# Side-chain substitutions in a minibinder against SdhE

The target was the FAD assembly factor SdhE from Gammaproteobacteria.

Target sequence: MDDRTEFNRLYWHSRRGMLEIDVMLMPFTRNHYPDLAANDQEAYRRLLDCEDQDIWEWLRGFKLPDDQALAHIVLKVRQASGDLGVAQSQQ

Starting binder sequence: PSAEERMAAARRLARRIRRALAERGVSPREMRRYLAEFRRISKPLSPDEYYEVLLLMAEAMKIYYRLLRAQ

Modelled complex:
Amino acid sequence: MDDRTEFNRLYWHSRRGMLEIDVMLMPFTRNHYPDLAANDQEAYRRLLDCEDQDIWEWLRGFKLPDDQALAHIVLKVRQASGDLGVAQSQQ
Amino acid sequence: PSAEERMAAARRLARRIRRALAERGVSPREMRRYLAEFRRISKPLSPDEYYEVLLLMAEAMKIYYRLLRAQ
């Protein structure tokens, strides 16, 4: 399976149907994933295998996963998404 | 509806949300209804088609959250 087909599958997988997550994940997959180092790419693929609620909790900024590789990639996704401001509600 | 028709409907929805935000504000309950409508419209779209209309919704959501903070 070539890299383009794998990328398309990953891009499809980054679409969760939860708009709060999709606005952060899909642009990251499209614009940043191809340029990540191999270990960060692996961590991102692992992130996409997590449950939507866990991903949302991590991306909204309240906590990080215990796994260091996942925490690292979550921080990169947050940084890339900072201009959107989507995950800031916390009362 | 065709993909083209669905994308047009999603664009109209994004404009309606932004207009409502500018003119009267949008309650959290009302925003949830808009997002549910977007989900129904966009579900059959390909990832590239979805991405195009998703960026418009992201702009509307950015405005919404900014207004909530200003309260």

All structures were computer models, and all effects on binding were predicted from them rather than measured.

## The target's C-terminal end and its Arg15–Met26 stretch

The Arg69→Asn design paralleled the starting template in predicted binding. Arg69, near the end of binder helix 3, had rested against target Gln88, whereas the shorter Asn only grazed target Ser89 and Gln90. The long, charged side chain apparently added little here, and the template was kept.

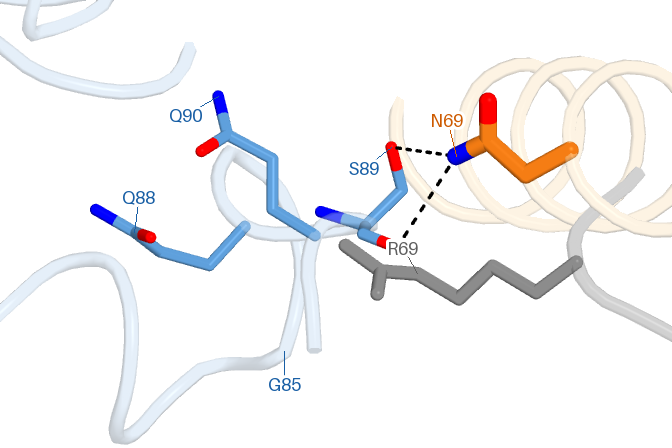
Arg69→Asn near target Gln88, Ser89 and Gln90, with the old side chain in gray, the new one in orange and target residues in blue. The close-ups each come from a single predicted structure, whose polar contacts are dashed; some don't hold up in repeat predictions, and the text doesn't count them.

With Leu35→Met in helix 2, the binder was predicted to be a far tighter partner. Leu35 had touched only target Leu19, while Met reached Glu20 as well, perhaps because its flexible, unbranched chain could follow the surface further. Elsewhere, binder Lys62 gained contact with target Asp83, while binder Leu54 and Arg69 lost contact with target Leu19 and Gln88, respectively. This design became the template.

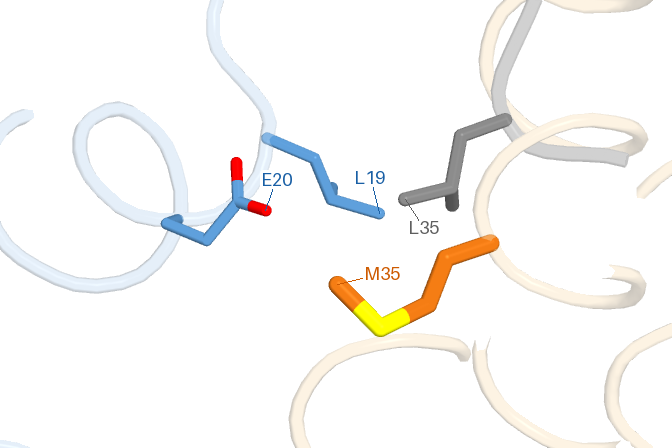
Leu35→Met beside target Leu19 and Glu20.

Leu54→Arg, in helix 3, made for a far worse predicted binder. Leu54 had sat against target Asp22, Val23 and Met26, and the variant could not be placed reliably on the target. A long, charged side chain probably suited this largely nonpolar patch poorly, despite the nearby aspartate. Leu54 was retained.

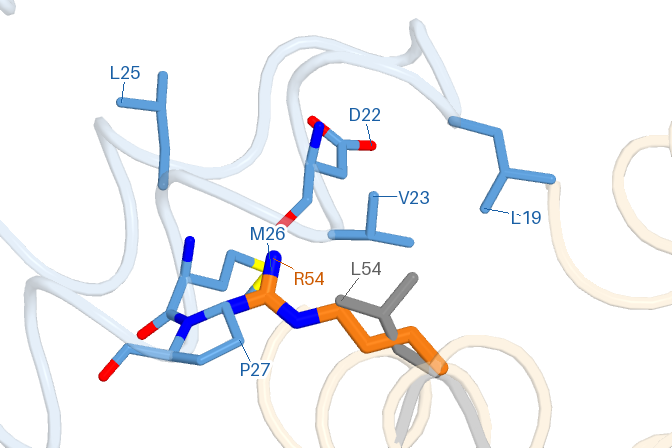
Leu54→Arg, overlaid on the template's pose, with target Leu19, Asp22, Val23 and Met26.

Predicted binding suffered with Phe38→Tyr in helix 2. Both rings lay against target Leu19, although the variant lost the contact between binder Lys62 and target Asp83. The added hydroxyl gained no hydrogen bond to the target and may have been costly in nonpolar surroundings. The substitution was dropped.

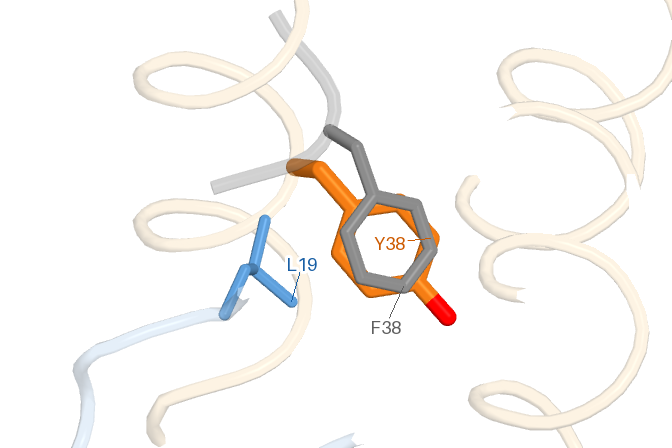
Phe38→Tyr next to target Leu19.

The Leu45→Val design was expected to bind less avidly than the template. Either residue, in the loop between helices 2 and 3, made a backbone hydrogen bond with target Arg15, so the contacts did not explain the decline. Valine branches close to the backbone and may have suited the loop less well. Leu45 stayed.

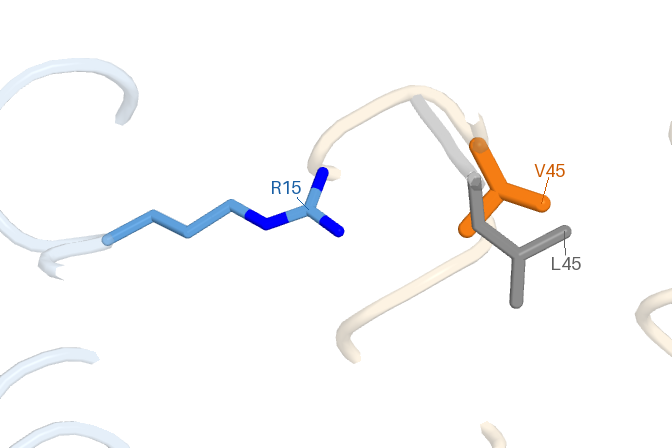
Leu45→Val alongside target Arg15.

## Arginines at the rim of the interface

In modelled binding, the Arg69→Gln design roughly matched the template. In the Met35 template, Arg69 touched and hydrogen-bonded to target Gln90; Gln kept a hydrogen bond there and leaned on target Ala87. A neutral polar residue thus seemed an adequate replacement, but it was not carried forward.

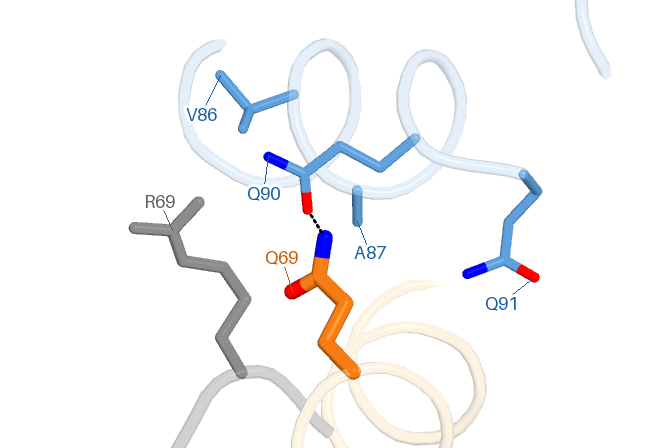
Arg69→Gln with target Val86, Ala87, Gln90 and Gln91.

Introducing Arg32→Gln in helix 2 left the binder an essentially unchanged partner in the predictions. Neither residue made a persistent contact with the target, consistent with a position outside the interface. The template remained as it was.

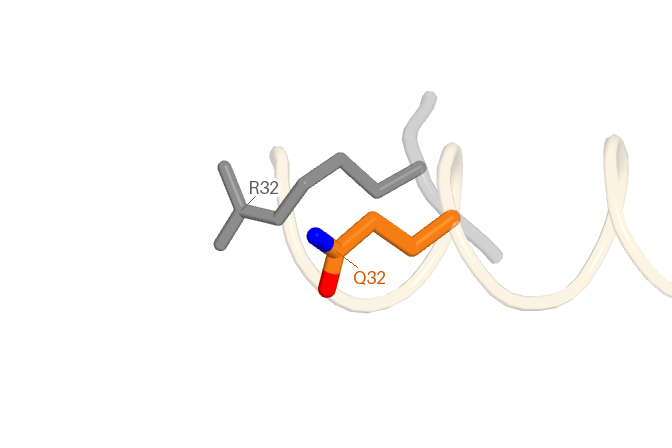
Arg32→Gln, with no target residue near enough to be drawn.

Arg69→Phe made for a worse predicted binder. The hydrogen bond to target Gln90 disappeared, and the ring only brushed target Ser89 and Gln90. Since Asn had been tolerated with similarly faint contacts, the likelier cause was a bulky hydrophobic group at a polar edge. Arg69 was kept.

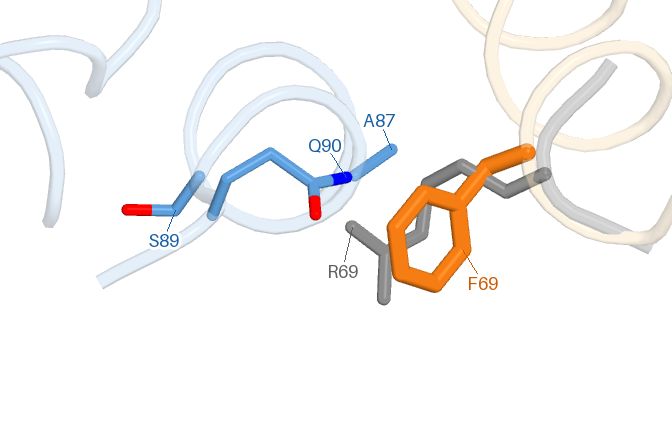
Arg69→Phe near target Ala87, Ser89 and Gln90, with the template overlaid on the variant's pose.

Computed binding was largely unaffected by Arg66→Glu in helix 3. Arg66 had only skimmed target Asp83, and Glu made no lasting contact. Binder Lys62 also parted from target Asp83, as it had with Arg32→Gln, suggesting that this contact mattered little by itself. The charge reversal was not adopted.

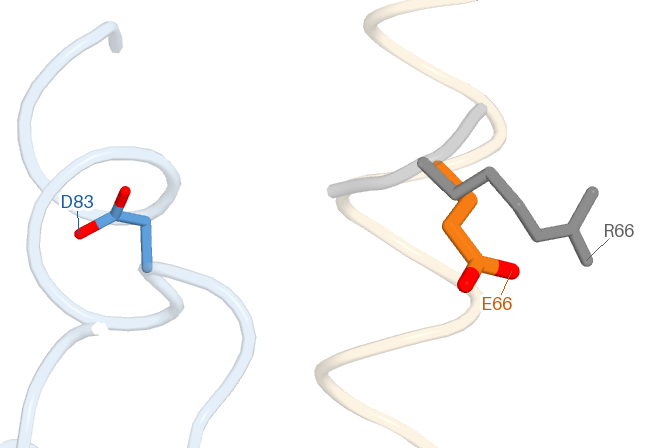
Arg66→Glu near target Asp83.

## The helical face opposite target Tyr11, Leu19 and Met26

The Tyr51→Asp design was predicted to bind less avidly than the template. Tyr51, in helix 3, had spread across target Met26, Pro27 and Arg30. Asp lost Pro27 but still touched Met26, hydrogen-bonded to target Tyr11 and formed a salt bridge with Arg30, while binder Arg69 gained a salt bridge with target Asp83. These polar gains apparently could not replace the ring's broad packing, and Tyr51 stayed.

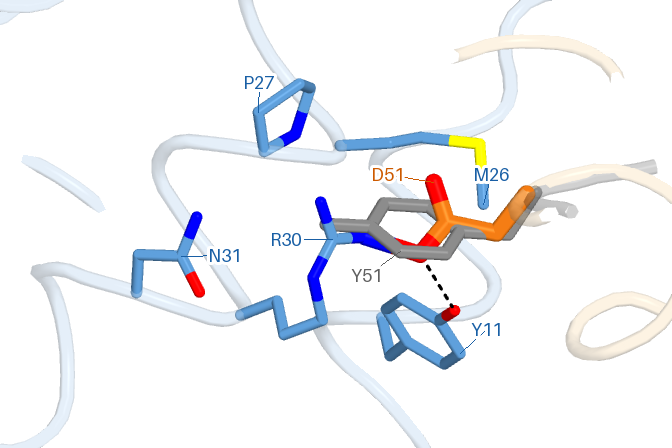
Tyr51→Asp among target Tyr11, Met26, Pro27, Arg30 and Asn31.

The Leu54→Ser design fell far short of the template in predicted binding. Where leucine had fitted against target Asp22, Val23 and Met26, serine gave no dependable bound arrangement. With small polar and large charged replacements both faring so poorly, the site appeared to need hydrophobic bulk. Leu54 was again retained.

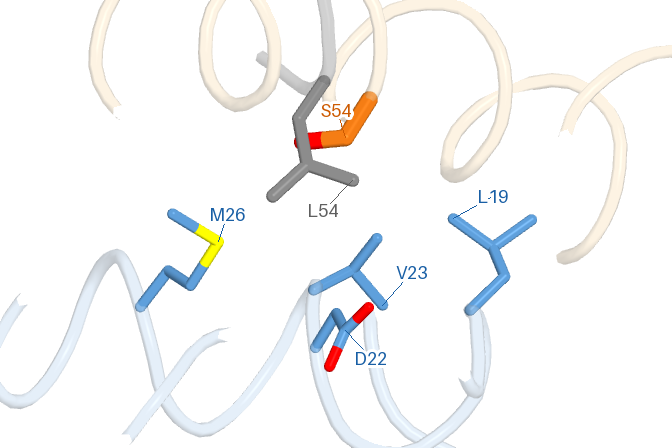
Leu54→Ser with target Leu19, Asp22, Val23 and Met26.

With Met35→Ile, the binder was modelled as a looser partner. Ile kept the contact with target Leu19 but missed Glu20, and binder Lys62 no longer met target Asp83. Like the original leucine, isoleucine is hydrophobic but branched and shorter than methionine, which suggested that reach mattered here. Met35 was kept.

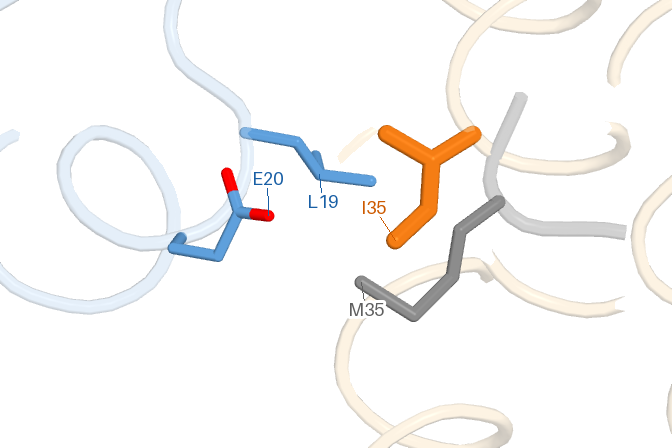
Met35→Ile beside target Leu19 and Glu20.

Asp48→Met, early in helix 3, made for a binder of about the same predicted strength. The aspartate's hydrogen bond to target Tyr11 gave way to a glancing contact with that residue. The bond therefore seemed dispensable, though the template was not replaced.

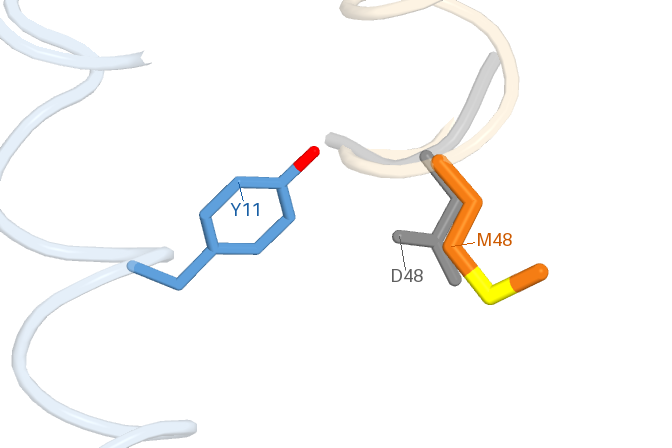
Asp48→Met next to target Tyr11.

Modelled binding suffered with Met61→Ile in helix 3. Met61 had spanned target Leu19 and Val23, whereas Ile reached only Leu19, and the contact of binder Lys62 with target Asp83 lapsed. As at position 35, the branched residue probably covered less of the target's surface. The substitution was set aside.

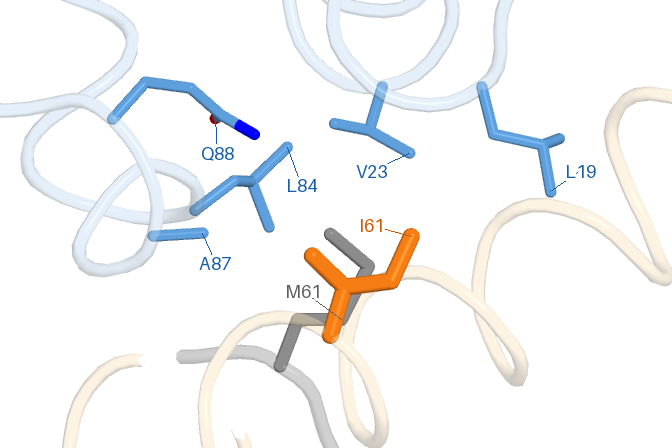
Met61→Ile with target Leu19, Val23 and Leu84.

The Met57→Val design was expected to bind far less avidly than the template. Met57, in helix 3, had pressed against target Leu19, which the smaller Val scarcely reached. Binder Met35 also lost target Glu20, and binder Lys62 lost target Asp83, so a gap beside Leu19 may have loosened the wider interface. Met57 remained.

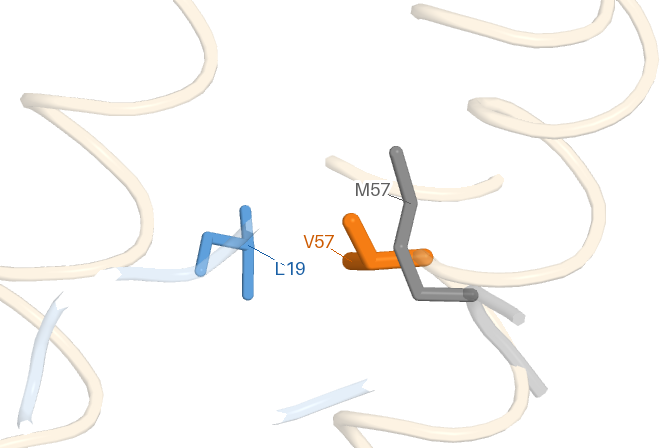
Met57→Val opposite target Leu19.

## The N-terminal end of helix 3

The Pro47→Asn design outperformed the template in predicted binding. Pro47, at the start of helix 3, had lain against target Tyr11 and Trp12. Asn gave up Trp12 but stayed against Tyr11, adding a backbone hydrogen bond with it and a hydrogen bond to target Arg15. Proline cannot donate hydrogen bonds and has no polar side chain, so the new bonds plausibly outweighed the lost packing. This design became the template.

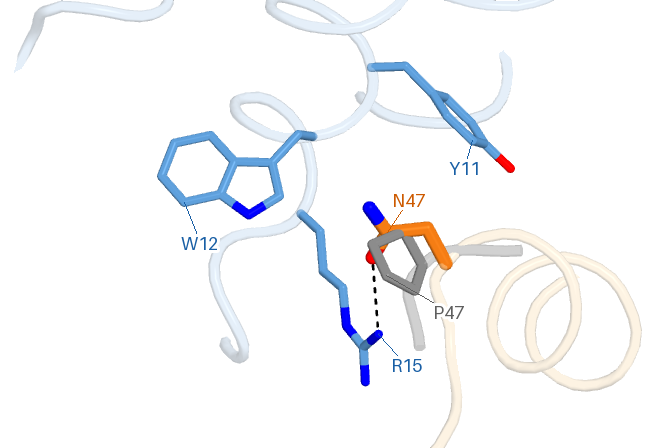
Pro47→Asn with target Tyr11, Trp12 and Arg15.

Introducing Tyr51→Trp gave a looser predicted partner. In the Asn47 template, Tyr51 contacted target Tyr11, Met26, Pro27 and Arg30 and hydrogen-bonded to target Asn31. Trp retained only Met26, Pro27 and Arg30, and binder Asn47 lost its backbone hydrogen bond with target Tyr11. The larger ring seemed to fit less well, so aromatic character alone was apparently insufficient. Tyr51 was kept.

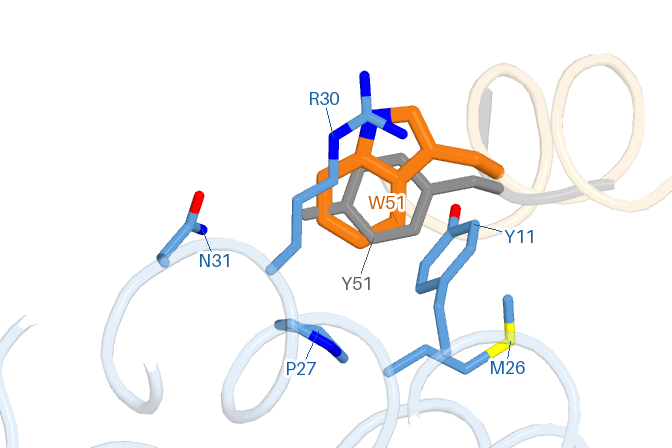
Tyr51→Trp among target Tyr11, Met26, Pro27, Arg30 and Asn31.

## The interface as a whole

The best design of the series carried Leu35→Met and Pro47→Asn, and its predicted binding was far better than that of the starting binder.

Final binder sequence: PSAEERMAAARRLARRIRRALAERGVSPREMRRYMAEFRRISKPLSNDEYYEVLLLMAEAMKIYYRLLRAQ

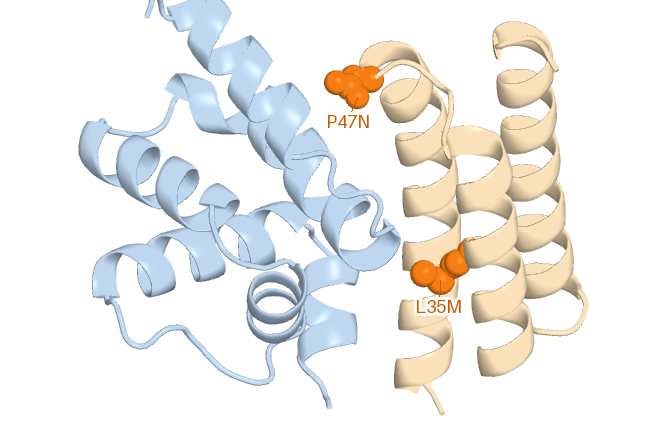
The final complex, with the target in pale blue, the binder in pale orange and the Met35 and Asn47 side chains as orange spheres.

The predictions favored a closely fitted hydrophobic surface over target Leu19, Val23 and Met26. Binder Leu54 and Met57 were the most sensitive positions tested, arguing against polar or charged residues at 54 and against shortening at 57. Long, unbranched methionine was preferred to isoleucine at 35 and 61, and to leucine at 35, while phenylalanine was preferred to tyrosine at 38.

Beside this core, the models favored hydrogen bonding to target Tyr11 and Arg15 through binder Asn47, with leucine rather than valine at loop position 45. Binder position 51 was best served by tyrosine, which combined broad packing with a hydrogen bond to target Asn31. Binder Tyr50 also lay against target Arg15, Asp22 and Met26, but was never varied.

Binder positions 32, 48 and 66 tolerated the substitutions tried, and 69 accepted polar amides but not phenylalanine. Overall, the predictions favored keeping that rim position polar, preserving side-chain reach in the core, and not trading hydrophobic or aromatic packing for charge.